The starting design is a 120-residue nanobody modelled against the DipZ thioredoxin-like C-terminal domain-containing protein from Pseudomonadota.

Target: MGFVSPEGLRADAANAYSISQPGVNEWSLSGTWTIGAERAVLDKPDGSIVYRFSARDLHLVLGPGFRGKPVPFQVTIDGKAPGSDRGADADADGNGTVTSTRLYQLVRQSGDVEERTFEIRFFDSGVEAYAFTFG

Starting design: QVQLVESGGGLVQPGGSLRLSCAASGFTFSDRFTSWVRQAPGEGFEWVSSILRDGETDDGDSAKGRFTTSRDDAKNTLYLQMSNLQPEDTGVYYCATIEIELLFPGTISWGQGTQVTVSS

Backbone model:
């Protein structure tokens, strides 16, 4: 499963989670989320997903907030703006918006593929997070 | 083995209609997140629409009001009904599916694509 938040997975109920530093292919959450079988839903504004990966491309399937409300986000790589490592769905500062339920292209490493820590911070509640894919 | 085969593309005049099909094998659409995606000549991929496991759809800006995504679970086939086609809709249309495992790397599978050409 790869989930390393210290609270442990508490399915089908809102729970406050804390970041734990992930190893490769591990992930953790910050904020209050309801974790279901196929998605995690952010219940309160200001939550994050952290993932440590080693791939050229990082993608994430996301859906917007309640009644389709857009959810702004910011991506960092190793704590910094992605710059030239941004994917098509984020700007160089890591900013973007979840507007529709689809795959978001968030990181494409421009140089050598390295092990990096990805973080995405969501500023409004209701965002739905489904799955990572890597290229 | 997961396979997706698109069909139904062709040459149409502006204002015309086409129905694209995506036949699936090796999985059931009700178990996956699936999207229609297109690529115009010399361009990147553009998301067209998504269909969720429960059959609810979400459309991109270019598709709203003109395209309808639907699913026939008995035939394990996804459809894209396109109307009022314009030259900017020209491209290769793909269906792509993602195996969902909660925030864990899923496998993405693509079809070969079907060509849609809109020209007078």
């Amino acid at each position: 499963m790869g989930f390393v938040s210290p609270e442990g997975l508490r399915a089908d109920a809102a729970n406050a989670y804390s970041i734990s530093q992930p190893g490769v292919n591990e992930w953790s959450l910050s904020g209050t989320w309801t974790i279901g079988a196929e998605r995690a839903v952010l219940d309160k504004p200001d939550g994050s997903i952290v993932y440590r990966f080693s791939a050229r491309d990082l993608h994430l399937v996301l859906g917007p907030g309640f009644r389709g409300k857009p959810v702004p986000f910011q991506v960092t790589i190793d704590g910094k703006a992605p710059g030239s490592d941004r994917g098509a769905d984020a700007d160089a500062d890591g900013n973007g918006t979840v507007t529709s339920t689809r795959l978001y292209q968030l990181v494409r490493q421009s140089g050598d593929v390295e092990e990096r820590t990805f973080e995405i911070r969501f500023f409004d509640s209701g965002v739905e997070a489904y799955a990572f894919t890597f290229g | 083995q997961v396979q997706l085969v698109e069909s139904g593309g062709g040459l149409v005049q502006p204002g015309g209609s086409l129905r694209l099909s995506c036949a699936a094998s090796g999985f059931t659409f009700s178990d996956r997140f699936t999207s229609w995606v297109r690529q115009a000549p010399g361009e990147g991929f553009e998301w067209v629409s998504s269909i969720l496991r429960d059959g609810e759809t979400d459309d991109g800006d270019s598709a709203k009001g003109r395209f309808t995504t639907s699913r026939d679970d008995a035939k394990n086939t996804l459809y894209l009904q396109m109307s009022n086609l314009q030259p900017e809709d020209t491209g290769v249309y793909y269906c792509a599916t993602i195996e969902i495992e909660l925030l864990f790397p899923g496998t993405i599978s693509w079809g070969q694509g079907t060509q849609v050409t809109v020209s007078s």

All structures and outcomes here come from computation, and none has been checked by experiment. Residues are numbered sequentially along each chain, not by an antibody scheme.

The binder's CDR3 loop lies along a target strand, making backbone hydrogen bonds with Y130 and F132, while binder L103 sits in a hydrophobic pocket formed by target W27, I49, A129 and F132. CDR1, CDR2 and framework W47 gather around target S100, T101 and R102. This design is the current lead until a variant beats it.

Binder S50 hydrogen-bonds to the target's T101 backbone, I100 touches target E38 and Y130, and L102 touches target I35 and R39. Compared with the current lead, do S50->D, I100->V and L102->F improve predicted binding?

Prediction: No, binding declines. D50 meets target R102 but loses the hydrogen bond, V100 keeps only E38, and F102 keeps only I35. All three give up a contact, so no single cause stands out.

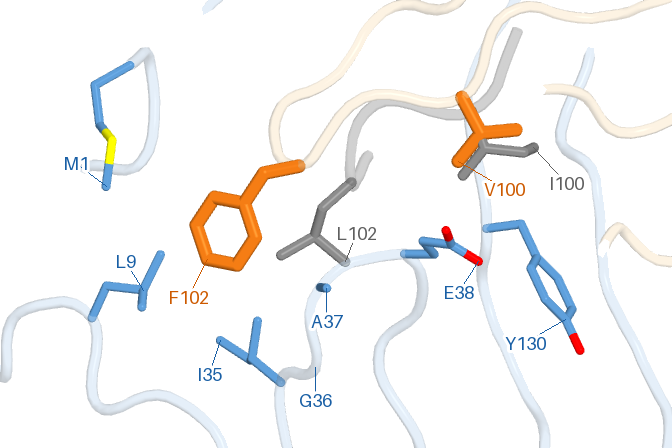
L102->F and I100->V near target I35, E38 and Y130, with old side chains gray, new ones orange and target residues blue. In every panel, a dashed line is a polar contact in that particular model; the text counts only contacts that most of the models share.

Binder D58 touches target S100 and hydrogen-bonds to the T101 backbone, while binder G106 pairs its backbone with target F132. Should D58->F and G106->Y be prioritized?

Prediction: No, expected binding falls steeply, and the model cannot place the binder reliably. An aromatic ring may be too bulky at either site.

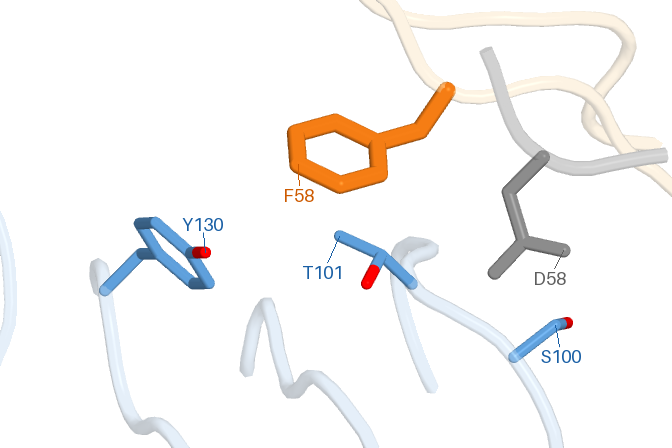
D58->F beside target S100, T101 and Y130.

Binder F33 rests against target V61, T101 and R102. True or false: F33->R costs the binder some predicted binding.

Prediction: True, and the loss is large. No dependable pose emerges. Arginine probably suits this spot poorly because it replaces a hydrophobic ring with a positive charge near target R102.

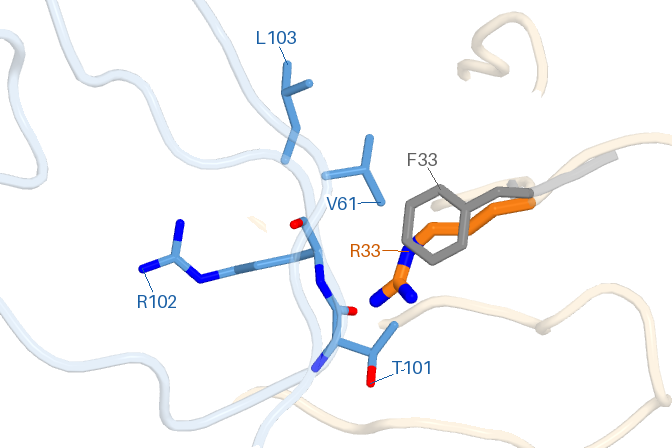
F33->R overlaid on the earlier design's pose, with target V61, T101, R102 and L103.

Binder L52 leans on target T101. Is L52->W likely to strengthen modelled binding?

Prediction: No, it probably weakens it. W52 keeps T101 and reaches target Y130, but binder W47 leaves S100 and D58 loses its hydrogen bond to T101. The large, rigid ring may push its neighbours out of place.

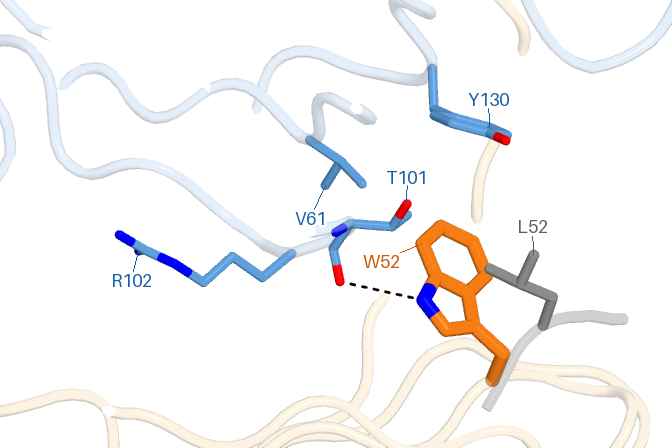
L52->W among target V61, T101, R102 and Y130.

Binder L52 still touches target T101, and binder P105 lies against target Y51 and F134. Do L52->R and P105->R improve complementarity at the interface?

Prediction: Yes, computed binding improves greatly, and this variant becomes the current lead. R52 stays on T101, while R105 only grazes target A131 and F132. The pose shifts: binder F33 trades target R102 for Y130, binder L103 meets target R39, and the backbone of framework F45 hydrogen-bonds to target Q105, although S50 loses its bond to T101. The benefit may come from this reseating, perhaps allowed by removing a rigid proline, but the two changes cannot be separated.

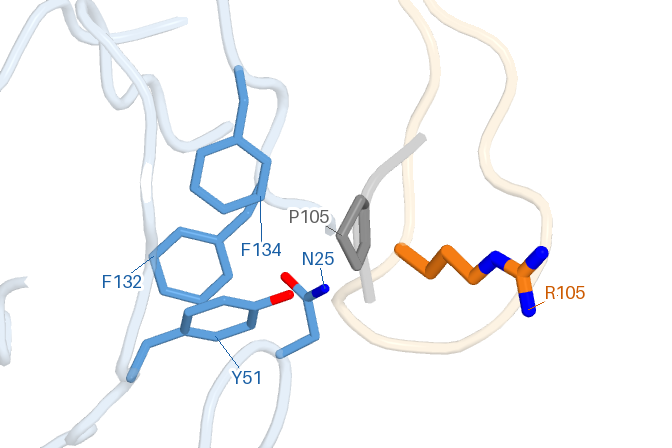
P105->R with target N25, Y51, F132 and F134.

Binder I108 now touches target T133. Is predicted binding worse or better with I108->E?

Prediction: Better, and the change is carried forward. E108 hydrogen-bonds to target H59 and T133 and lies against target L103 and T133. Its carboxylate likely satisfies polar partners that isoleucine cannot, while its carbon stem preserves packing.

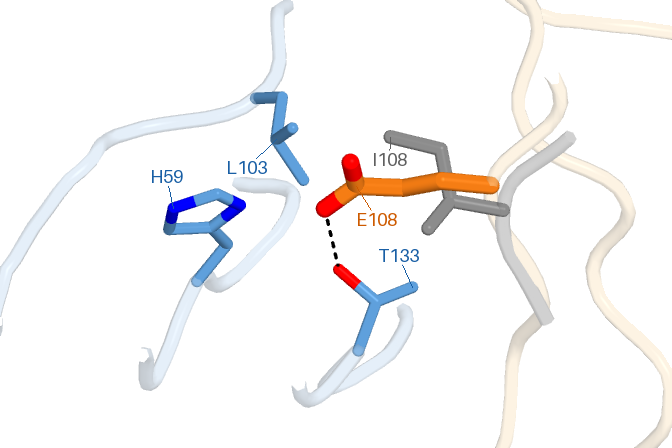
I108->E beside target H59, L103 and T133.

By now binder F104 occupies the pocket, touching target W27, L29, A40, I49, A129 and F132 and pairing its backbone with Y130 and F132. Binder T107 only brushes target T133. Do F104->L and T107->Y improve on the current lead's predicted binding?

Prediction: No, binding declines. L104 keeps the backbone bonds but no longer packs against L29, A40 or F132, and Y107 adds no real contact. Binder L103 also loses a backbone bond to target A37. Looser pocket filling could contribute, though the tyrosine may be responsible.

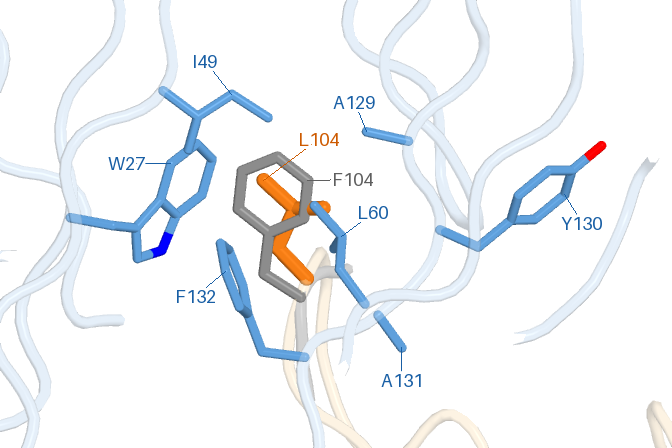
F104->L among target W27, I49, A129, Y130 and F132.

Binder I98 touches target V61 and L103. The binder's own L103 touches target R39 and bonds to the A37 backbone, and F104 fills the pocket. Should a variant with I98->V, L103->V and F104->L be prioritized?

Prediction: Yes, expected binding rises, and all three changes enter the current lead. V98 adds target T133. V103 keeps the A37 bond and nestles among target W27, I35, E38, R39 and A40, while L104 holds the pocket and both backbone bonds. F104->L appears in both a loss and a gain, so its value may depend on its neighbours; here V103 covers A40, which the phenylalanine used to reach.

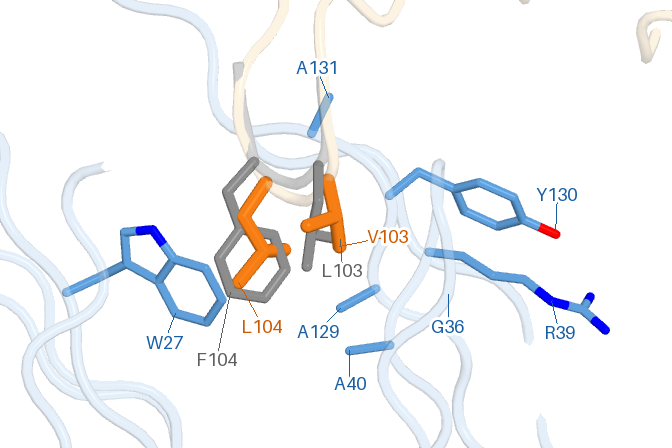
F104->L and L103->V near target W27, R39, A40 and Y130.

Binder L104 contacts target W27, I49, A129, Y130 and F132. True or false: L104->T costs predicted binding.

Prediction: True, a great deal is lost. T104 hydrogen-bonds to W27 but lets go of I49, A129 and Y130, and binder V103 loses its A37 bond. A short polar side chain probably leaves this greasy pocket underfilled, which one new hydrogen bond does not repay.

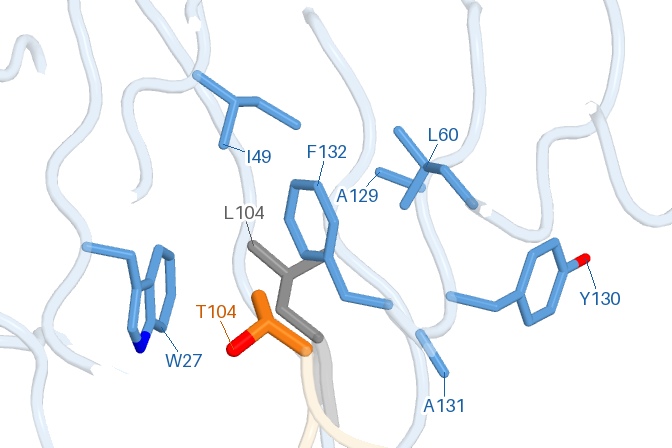
L104->T among target W27, I49, A129 and F132.

Binder D58 touches target S100, and V103 sits between target W27 and residues I35 to A40. Are D58->E and V103->Y likely to strengthen modelled binding?

Prediction: No, they are probably neutral, and the current lead stays. E58 keeps S100. Y103 retains I35 and the A37 bond but turns toward target M1, L9 and G36. Binder R105 gains a hydrogen bond to the M1 backbone while L104 loses its bond to Y130, so gains and losses may cancel.

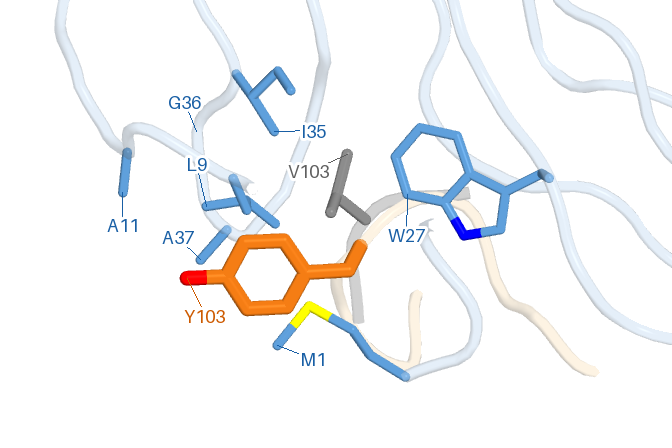
V103->Y with target M1, L9, W27, I35 and A37.

Binder S50 lightly touches target T101 and R102, and R53 forms a salt bridge with target E38. Do S50->Q and R53->V improve complementarity?

Prediction: No, computed binding worsens sharply. Q50 hydrogen-bonds to the T101 backbone and meets R102, but V53 makes no lasting contact, and binder F33 and R52 come off Y130 and T101 respectively. Losing the salt bridge is a plausible cause, though it is not tested alone.

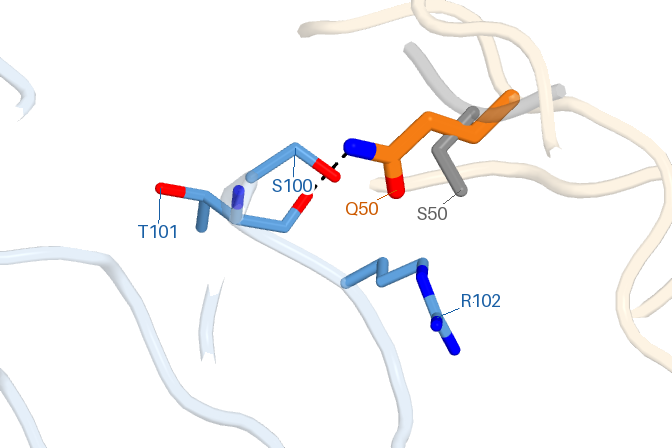
S50->Q beside target S100, T101 and R102.

Binder I100 lies against target E38 and Y130, and E108 hydrogen-bonds to target H59 and T133. Is predicted binding worse or better with I100->K and E108->W?

Prediction: Much worse. K100 exchanges its packing for hydrogen bonds to the E38 and Y130 backbones, while W108 keeps its packing but forfeits both hydrogen bonds. Binder V98 also leaves target V61 and L103. Each site seems to receive the opposite of the chemistry it prefers.

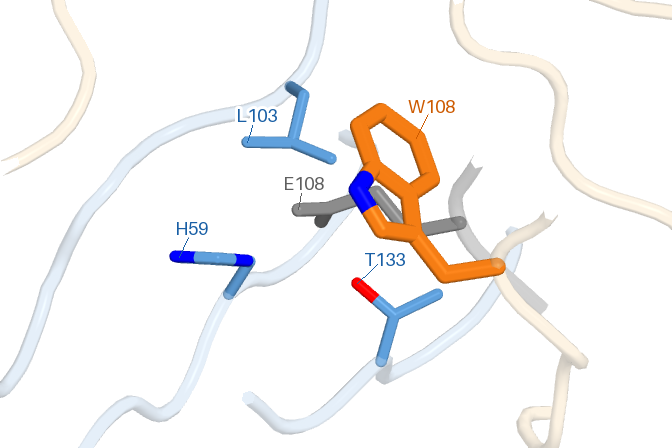
E108->W beside target H59, L103 and T133.

Binder S35 just reaches target R102, and binder L102 skims target A37 and Y130. Against the current lead, do S35->G and L102->I improve predicted binding?

Prediction: No, binding declines. G35 has no stable contact, I102 meets target M1, and binder V98 loses target L103. Yet binder S50 and D58 regain hydrogen bonds to T101, so the contacts do not readily explain the decline.

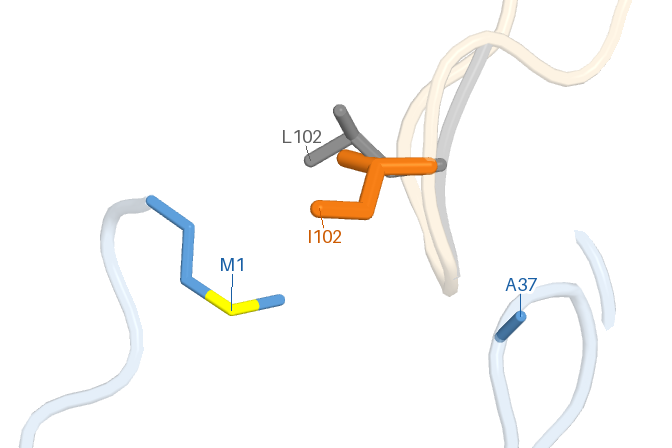
L102->I near target M1 and A37.

Binder V98 touches target V61, L103 and T133, V103 bonds to the target's A37 backbone amid its packing contacts, and E108 bonds to target H59 and T133. Should V98->I, V103->P and E108->L be prioritized?

Prediction: No, expected binding falls a long way. I98 loses V61, P103 keeps only I35, and L108 merely touches T133. Proline has no backbone NH to donate and leucine has no polar tip, which likely accounts for the vanished hydrogen bonds.

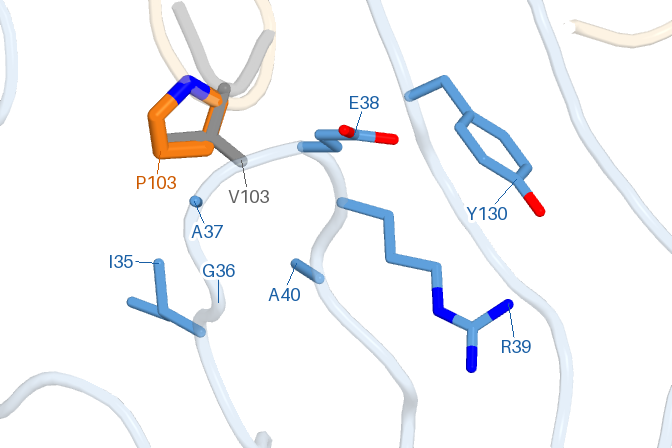
V103->P beside target I35 to A40 and Y130.

Binder I100 remains on target E38 and Y130. True or false: I100->T costs predicted binding.

Prediction: True, and heavily. T100 makes only faint contact with target Y130 and A131, and binder F33, V98 and V103 each lose a contact. Isoleucine's hydrophobic bulk probably braces this part of the interface, in keeping with the losses in the variants carrying valine or lysine here.

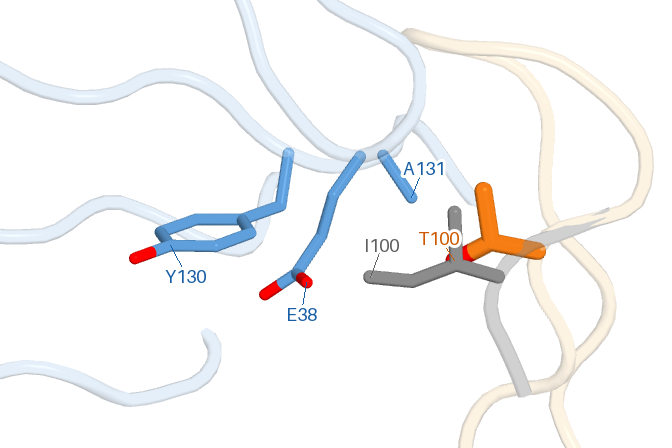
I100->T near target E38, Y130 and A131.

Binder V98 rests on target V61, L103 and T133, and V103 lies between target W27 and residues I35 to A40. With E108 retained, are V98->I and V103->P likely to strengthen modelled binding?

Prediction: No, they probably weaken it greatly. I98 loses T133, and P103 touches only I35 and A37, without the backbone bond. This pair is therefore damaging even without E108->L. Proline is the likelier cause, since earlier leads accommodate I98.

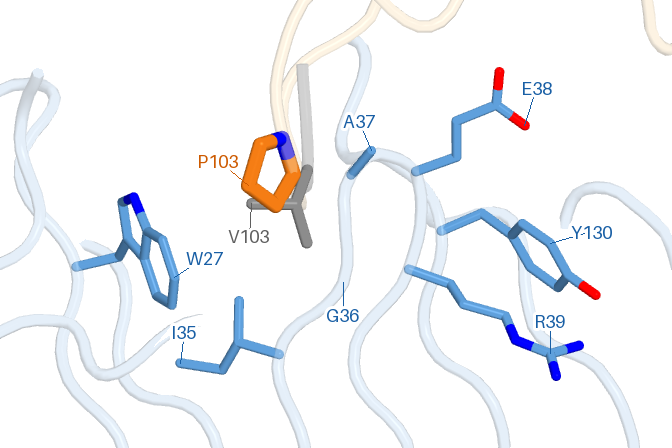
V103->P with target W27, I35, A37 and R39.

Binder V98 touches target V61, L103 and T133, L104 fills the W27 pocket, and E108 bonds to target H59 and T133. Do V98->M, L104->V and E108->T improve complementarity?

Prediction: No, computed binding worsens drastically, and the model settles on no trustworthy pose. Valine may underfill the pocket and threonine may fall short of H59, but no contacts are available to confirm either idea.

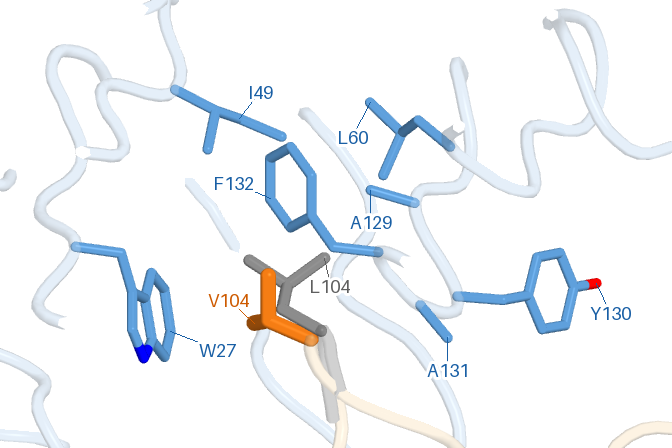
L104->V among target W27, I49, A129 and F132.

The best design overall carries L52->R, I98->V, L103->V, F104->L, P105->R and I108->E. It is predicted to bind far better than the starting design, and its interface is modelled with confidence.

Final design: QVQLVESGGGLVQPGGSLRLSCAASGFTFSDRFTSWVRQAPGEGFEWVSSIRRDGETDDGDSAKGRFTTSRDDAKNTLYLQMSNLQPEDTGVYYCATVEIELVLRGTESWGQGTQVTVSS

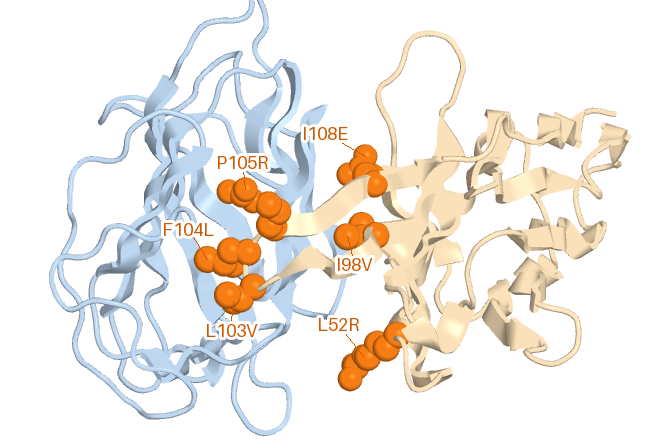
The whole final complex, with the target pale blue, the binder pale orange and side chains that differ from the start as orange spheres.

Against this target, the predictions favor a CDR3 whose backbone pairs with target A37, Y130 and F132 through binder positions 103, 104 and 106. Position 104 needs a sizeable hydrophobic side chain, leucine or phenylalanine, for the pocket at target W27, I49, A129 and F132. Position 103 takes valine and appears to tolerate tyrosine. Binder I100 and F33 provide hydrophobic cover around target Y130, and a compact valine at 98 fits against target V61, L103 and T133. On the polar side, the predictions favor glutamate at 108 for target H59 and T133, and keeping binder R53 opposite target E38.

They disfavor threonine at binder 100 or 104, arginine at 33 and tryptophan at 52. Proline at 103 and hydrophobic replacements for E108 or R53 also look unfavorable, although these appear only alongside other changes.